Changing a nanobody against a 25-like lysozyme family protein

The target is a 25-like lysozyme family protein from Francisella philomiragia, possibly one domain of it.

Target sequence: MAYDRETGKQINDYIANIKQQITEILQTPKTTRLKNRKYGCELYKLIDKPINEQLKREVVRIVYEAIVEQLSQVKVLQVLVEVEFGKLVIHIEFEVNNQIDNTDVAIGNIYG

Starting nanobody, numbered sequentially like the target: EVQLVESGGGLVQAGGSLRLSCVASGITDDFYVLAWYRQPPGNERDWVATISPKGSNYADSVKGRFTVSRDNAKNTLYLQMNSLEPEDTATYYCWDLALQIWGQGTLVTVSS

Here is the predicted structure of the unmutated complex.
């Protein structure tokens, strides 16, 4: 039952790596990696669309599918989309190894 | 306006089956990402399953017993529940990952 400090550090490093991978996937337009054209997401396809609830639902779908396609160990529990000063801020709640955590990803540079 | 309305709950004996429905009005041409959650009496809501156009994922406690599916023509999400156990007793909710909107829920009671 004792909680190993070294084991706890390894779990936290793993989750931090997952958060970094989520960020990289969402900030990488698909087909920009020549050796892995499936890597990334299709958020760039939304650049000219009006910002409304329909767009937010489409963002959620694109985000969810990109994560589960490329990180099979991650269960996506919730995706919330907010617009702040011309940027999309995407909050992702996920589960990995029976631990729930959250990460925020800002998608400003894809549009500009 | 999007509304989620669950139905199909009831009283069933252990080992039995039920199929729940969630009608998602206001979603016209795409199913985005929809999930089933459940809230056992006196407990917090637990994730059950999620479906998107690319596939479905399940909580470990229901794998092999529950199947989520959808009928795009009817804008309806289904949860087929087989081999029901008393621990499956809960109010079952449909959830849209993008909208933060719950339905009113449908009660499933599994008697031993």
């Amino acid at each position: 039952m004792a909680y190993d400090r070294e084991t706890g550090k390894q779990i936290n490093d793993y989750i931090a790596n997952i958060k970094q991978q989520i960020t990289e996937i969402l900030q990488t337009p698909k087909t920009t990696r020549l050796k892995n054209r499936k890597y990334g997401c299709e958020l760039y396809k939304l650049i000219d669309k009006p910002i409304n609830e329909q767009l937010k639902r489409e963002v959620v779908r694109i985000v969810y599918e990109a994560i589960v396609e490329q990180l099979s160990q991650v269960k996506v529990l919730q995706v919330l989309v907010e617009v702040e000063f011309g940027k999309l801020v995407i909050h992702i709640e996920f589960e990995v190894n029976n631990q729930i955590d959250n990460t925020d990803v800002a998608i400003g540079n894809i549009y500009g | 306006e999007v509304q989620l309305v669950e139905s199909g709950g009831g009283l069933v004996q252990a080992g039995g089956s039920l199929r729940l429905s969630c009608v998602a009005s206001g979603i016209t041409d795409d199913f985005y990402v929809l999930a089933w959650y459940r809230q056992p009496p006196g407990n917090e809501r637990d994730w059950v399953a999620t479906i998107s156009p690319k596939g479905s994922n399940y909580a470990d406690s229901v794998k092999g017993r529950f199947t989520v599916s959808r009928d795009n023509a009817k804008n309806t999400l289904y949860l087929q529940m087989n081999s029901l156990e008393p621990e499956d007793t809960a109010t079952y909710y449909c959830w849209d990952l993008a909208l933060q909107i719950w339905g009113q829920g449908t009660l499933v009671t599994v008697s031993s």

However plausible they seem, all structures and binding effects here are computed predictions, not measurements.

Q: What does K54->H, in the binder's CDR2, do to binding?

A: Predicted binding is about unchanged from the baseline, the best design so far, which remains the starting nanobody. Lysine forms a salt bridge with target E69 but sits near the like-charged target K30. Histidine gives up both and hydrogen-bonds to target E65, so gains and losses may cancel.

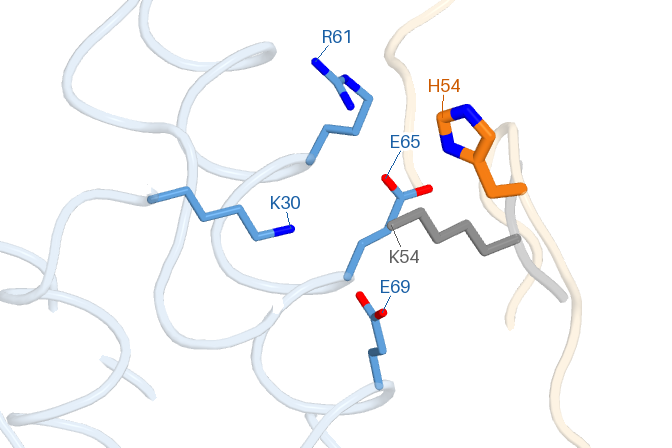
K54->H near target K30, R61, E65 and E69, with the old side chain gray, the new one orange and target residues blue. In every panel, a dashed line is a polar contact in that particular model; some don't hold up in repeat predictions, and the text doesn't count them.

Q: How would you expect G55->F, in CDR2, to affect target engagement?

A: Stronger engagement is predicted, and this candidate becomes the baseline. Glycine makes no lasting contact, whereas phenylalanine lies against target E65, V68 and E69. The ring probably helps by covering valine and the nonpolar stems of the glutamates on this helix.

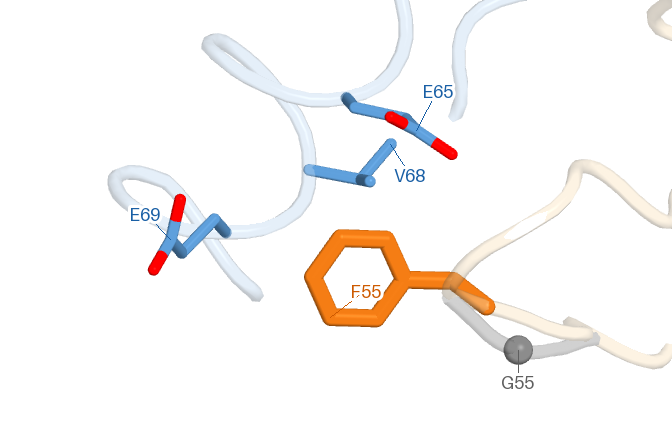
G55->F with target E65, V68 and E69.

Q: Up, down, or flat: binding after D29->S in CDR1?

A: Flat in the prediction, so the baseline stays. Aspartate pairs with target R57, while serine touches target Q54 instead. Binder D96 picks up a salt bridge to that arginine, perhaps compensating.

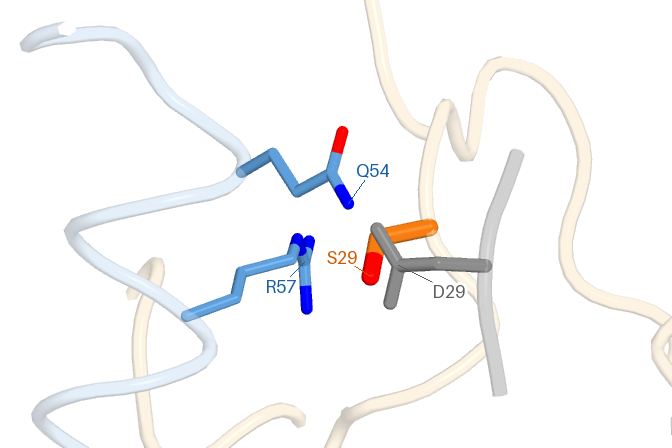
D29->S with target Q54 and R57.

Q: What consequence does V33->I, in CDR1, have for binding?

A: Essentially none is predicted, and valine stays. It rests against target V60, R61 and Y64. Isoleucine keeps V60 and Y64 but loses R61, so this largely nonpolar patch seems to accept an extra carbon without rewarding it.

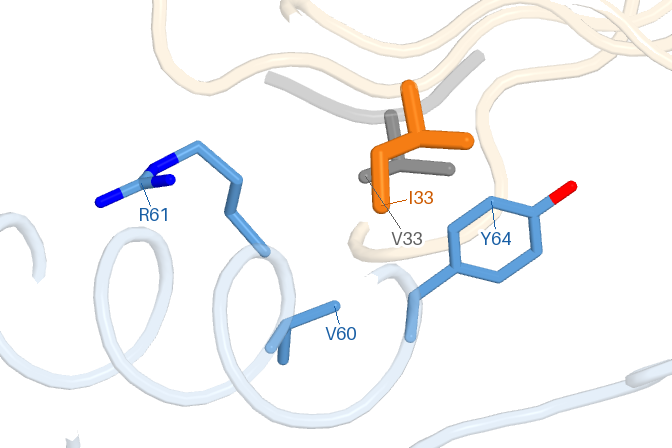
V33->I with target V60, R61 and Y64.

Q: What do you predict for engagement after S52->H in CDR2?

A: Much weaker engagement is expected, and the change is dropped. Serine nestles against target Y64 and E65, hydrogen-bonding to the glutamate. Histidine bonds to the backbone of target R61 instead, while binder K54 loses its backbone bond to E65 and binder F55 leaves target E69. The larger ring probably unsettles the loop.

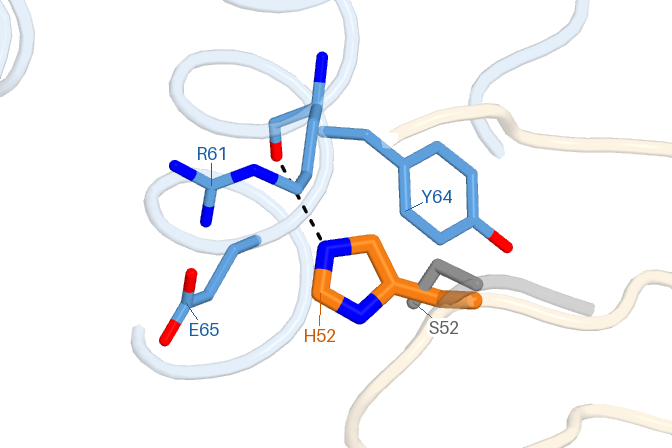
S52->H with target R61, Y64 and E65.

Q: Up, down, or flat: binding after T50->W in CDR2?

A: Far down, by prediction, so threonine stays. It sits against target Y64, whereas the tryptophan candidate cannot be placed reliably on the target. Crowding is plausible, but there are no dependable contacts to confirm it.

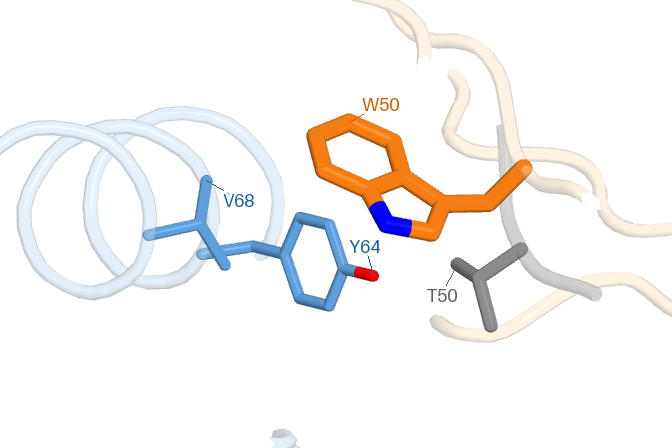
T50->W with target Y64 and V68.

Q: What consequence does V33->Y have for binding?

A: Predicted binding becomes much weaker, and valine is kept. Tyrosine retains the contacts with target V60, R61 and Y64 and adds a hydrogen bond to target E65. However, binder S52 loses its hold on E65, and salt bridges rearrange elsewhere. Since isoleucine is tolerated, the longer ring may be intruding on the serine's place.

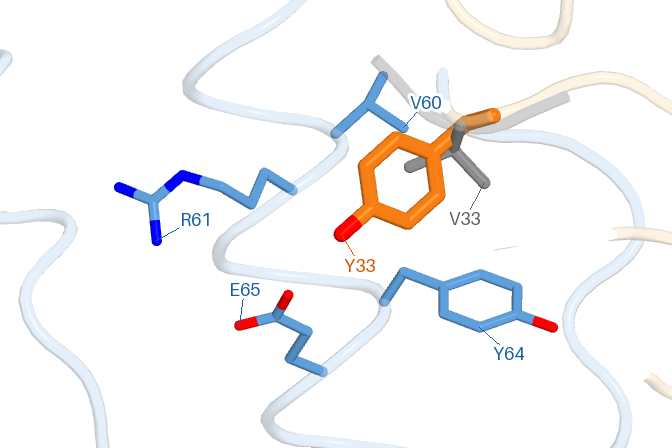
V33->Y with target V60, R61, Y64 and E65.

Q: How should engagement respond to N57->R in the binder's CDR2?

A: It is predicted to strengthen, making this the new baseline. Asparagine hydrogen-bonds to target Y64, while the longer arginine reaches the backbone of target S72. Binder L97 also gains contact with target V60, Y64 and Q78, so the benefit may include better seating of CDR3.

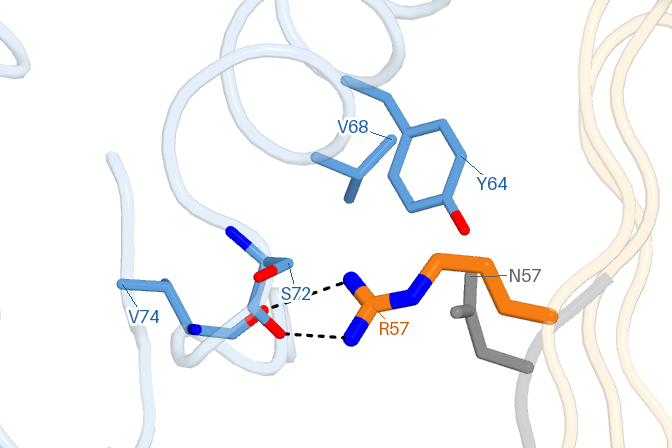
Binder N57->R with target Y64, V68, S72 and V74.

Q: Up, down, or flat: binding after D30->G in CDR1?

A: Flat, as modelled, and the baseline holds. Aspartate only grazes target R57, and glycine has no lasting contact, so there is apparently little to lose.

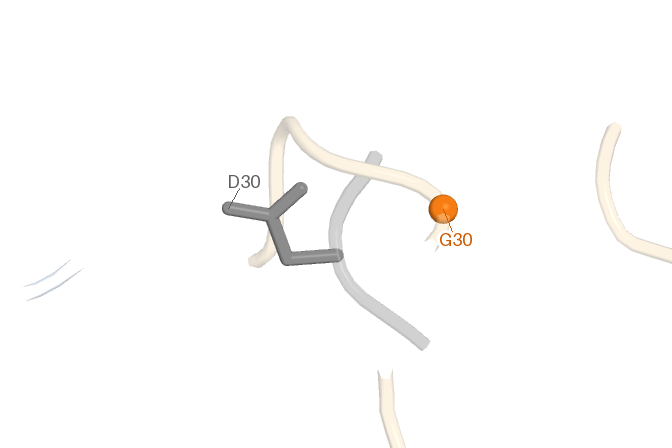
D30->G with the old binder overlaid on the new pose and no target residue near enough to draw.

Q: What consequence does S52->A have for binding?

A: Predicted binding becomes weaker, so serine stays. Alanine still touches target Y64 and E65 but lacks the hydroxyl that bonds to E65. This suggests that the hydrogen bond matters as well as small size.

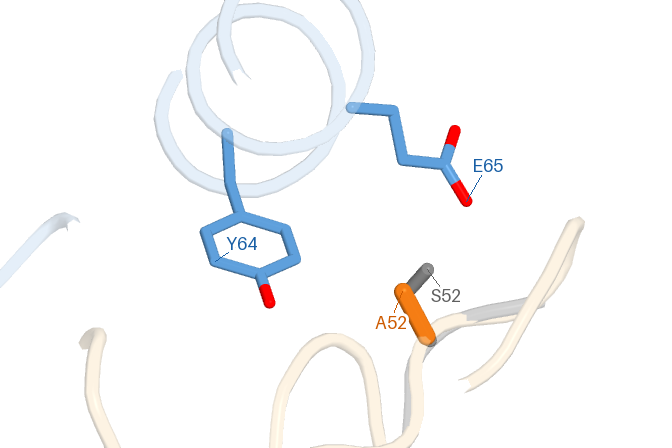
S52->A with target Y64 and E65.

Q: What would you predict for engagement after T50->V?

A: Weaker engagement is expected, and threonine is retained. Valine has nearly the same shape and also touches target Y64, so the contacts do not explain the loss. Threonine's hydroxyl may serve the binder's own structure or nearby water.

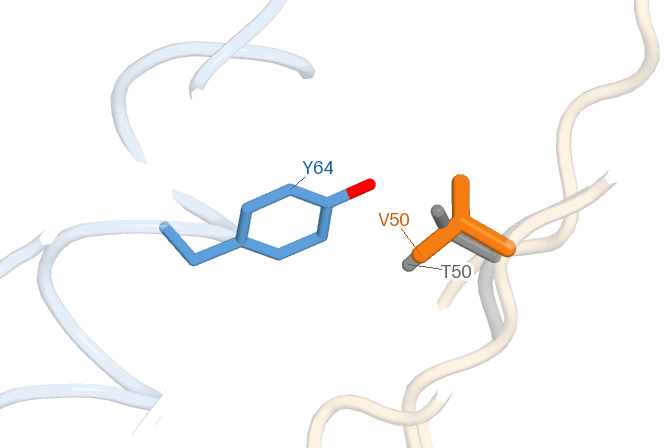
T50->V with target Y64.

Q: Up, down, or flat: binding after F31->I in CDR1?

A: Up, in the prediction, and this candidate becomes the baseline. Phenylalanine merely brushes target R57. Isoleucine settles against target Q54, R57 and E58, and its backbone hydrogen-bonds to R57, although binder Y32 loses touch with that arginine. The compact side chain probably lets the loop fit the helix more closely.

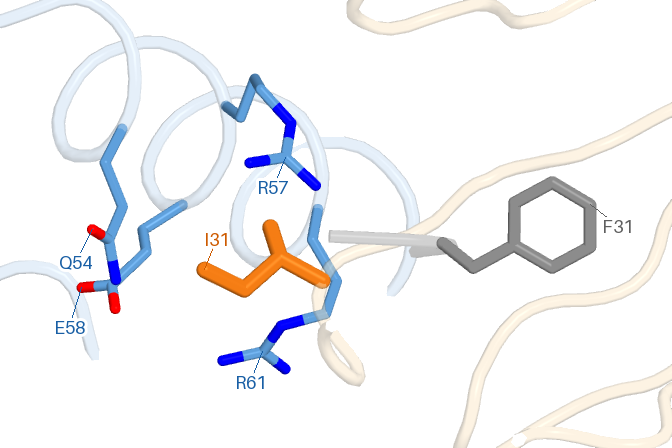
F31->I with target Q54, R57, E58 and R61, the old binder overlaid on the new pose.

Q: What consequence does S52->Y have for binding?

A: Binding is predicted to become much weaker, and the change is discarded. Serine fits beside target Y64 and E65, but tyrosine yields no trustworthy model of the complex. Together with histidine, this suggests too little room for a ring.

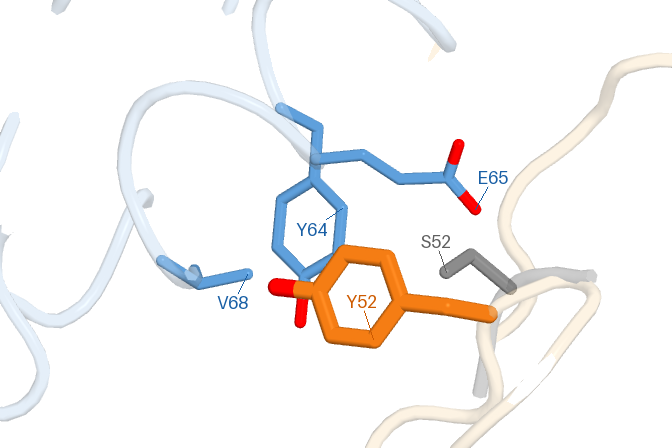
S52->Y with target Y64, E65 and V68, the candidate overlaid on the earlier design's pose.

Q: What do you expect for engagement after the binder's R57->N?

A: Weaker engagement is predicted, so arginine stays. In this baseline it bonds to the backbone of target V68. Asparagine returns to target Y64, while binder L97 loses target V60 and Q78, and binder K54 loses a salt bridge with target E42. The reversal supports arginine's value, though its exact backbone partner varies between models.

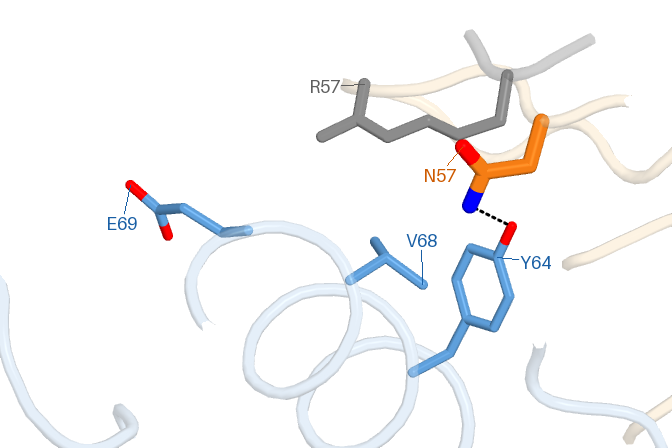
Binder R57->N with target Y64, V68 and E69.

Q: Up, down, or flat: binding after T50->W on the current baseline?

A: Far down in the model, and threonine remains. This time tryptophan can be placed, touching target Y64 as threonine does. That contact does not explain the drop, but the repeated result is consistent with excess bulk.

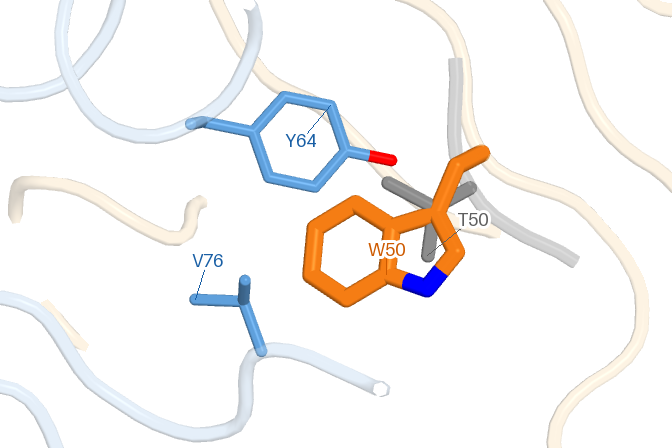
T50->W with target Y64 and V76.

Q: What consequence does L97->S, in CDR3, have for binding?

A: Little or none is predicted, and leucine is kept. It lies against target V60, Y64 and Q78, while serine hydrogen-bonds to the backbone of target V79. Binder framework residues Y37 and W47 gain contacts with target L77, and binder K54 loses its bridge to target E42. A better hold on the strand may offset the losses.

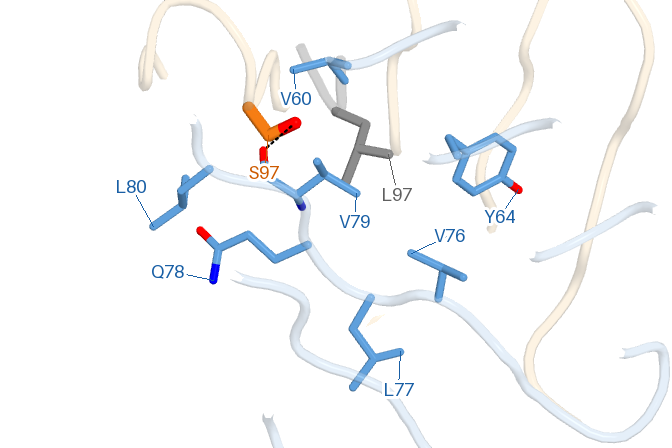
L97->S with target V60, Y64, V76, L77, Q78, V79 and L80.

The best design overall carries F31->I/G55->F/N57->R. It is predicted to bind far better than the start, with a confidently modelled interface.

Final sequence: EVQLVESGGGLVQAGGSLRLSCVASGITDDIYVLAWYRQPPGNERDWVATISPKFSRYADSVKGRFTVSRDNAKNTLYLQMNSLEPEDTATYYCWDLALQIWGQGTLVTVSS

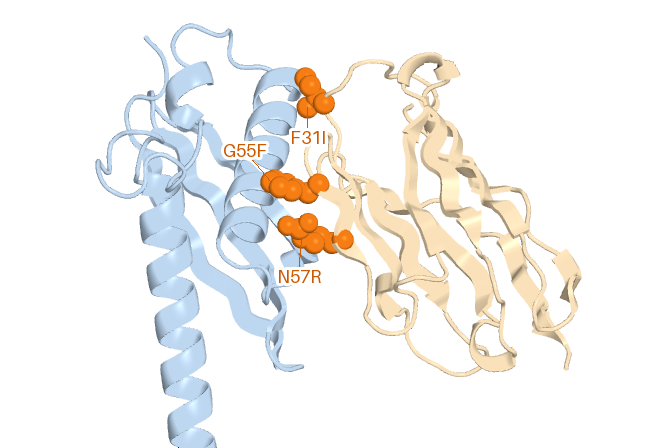
The whole final complex, with the target pale blue, the binder pale orange and side chains that differ from the start as orange spheres.

The predictions favor a binder that follows the target's helical face from Q54 to E69, with framework W47 and CDR3 Q100 reaching target strand residues K75, Q78 and L80. On the binder, they favor isoleucine at 31 against target Q54, R57 and E58, phenylalanine at 55 over target E65, V68 and E69, and a long hydrogen-bond donor, arginine, at 57 to reach the target's backbone.

Around target Y64 and E65, they favor small side chains: valine or isoleucine at binder position 33, threonine at 50, and serine at 52 for its bond to E65. Binder positions 29, 30, 54 and 97 tolerate the alternatives tried. The changes to avoid, on these predictions, are rings at 33, 50 or 52 and removal of the hydroxyl at 50 or 52.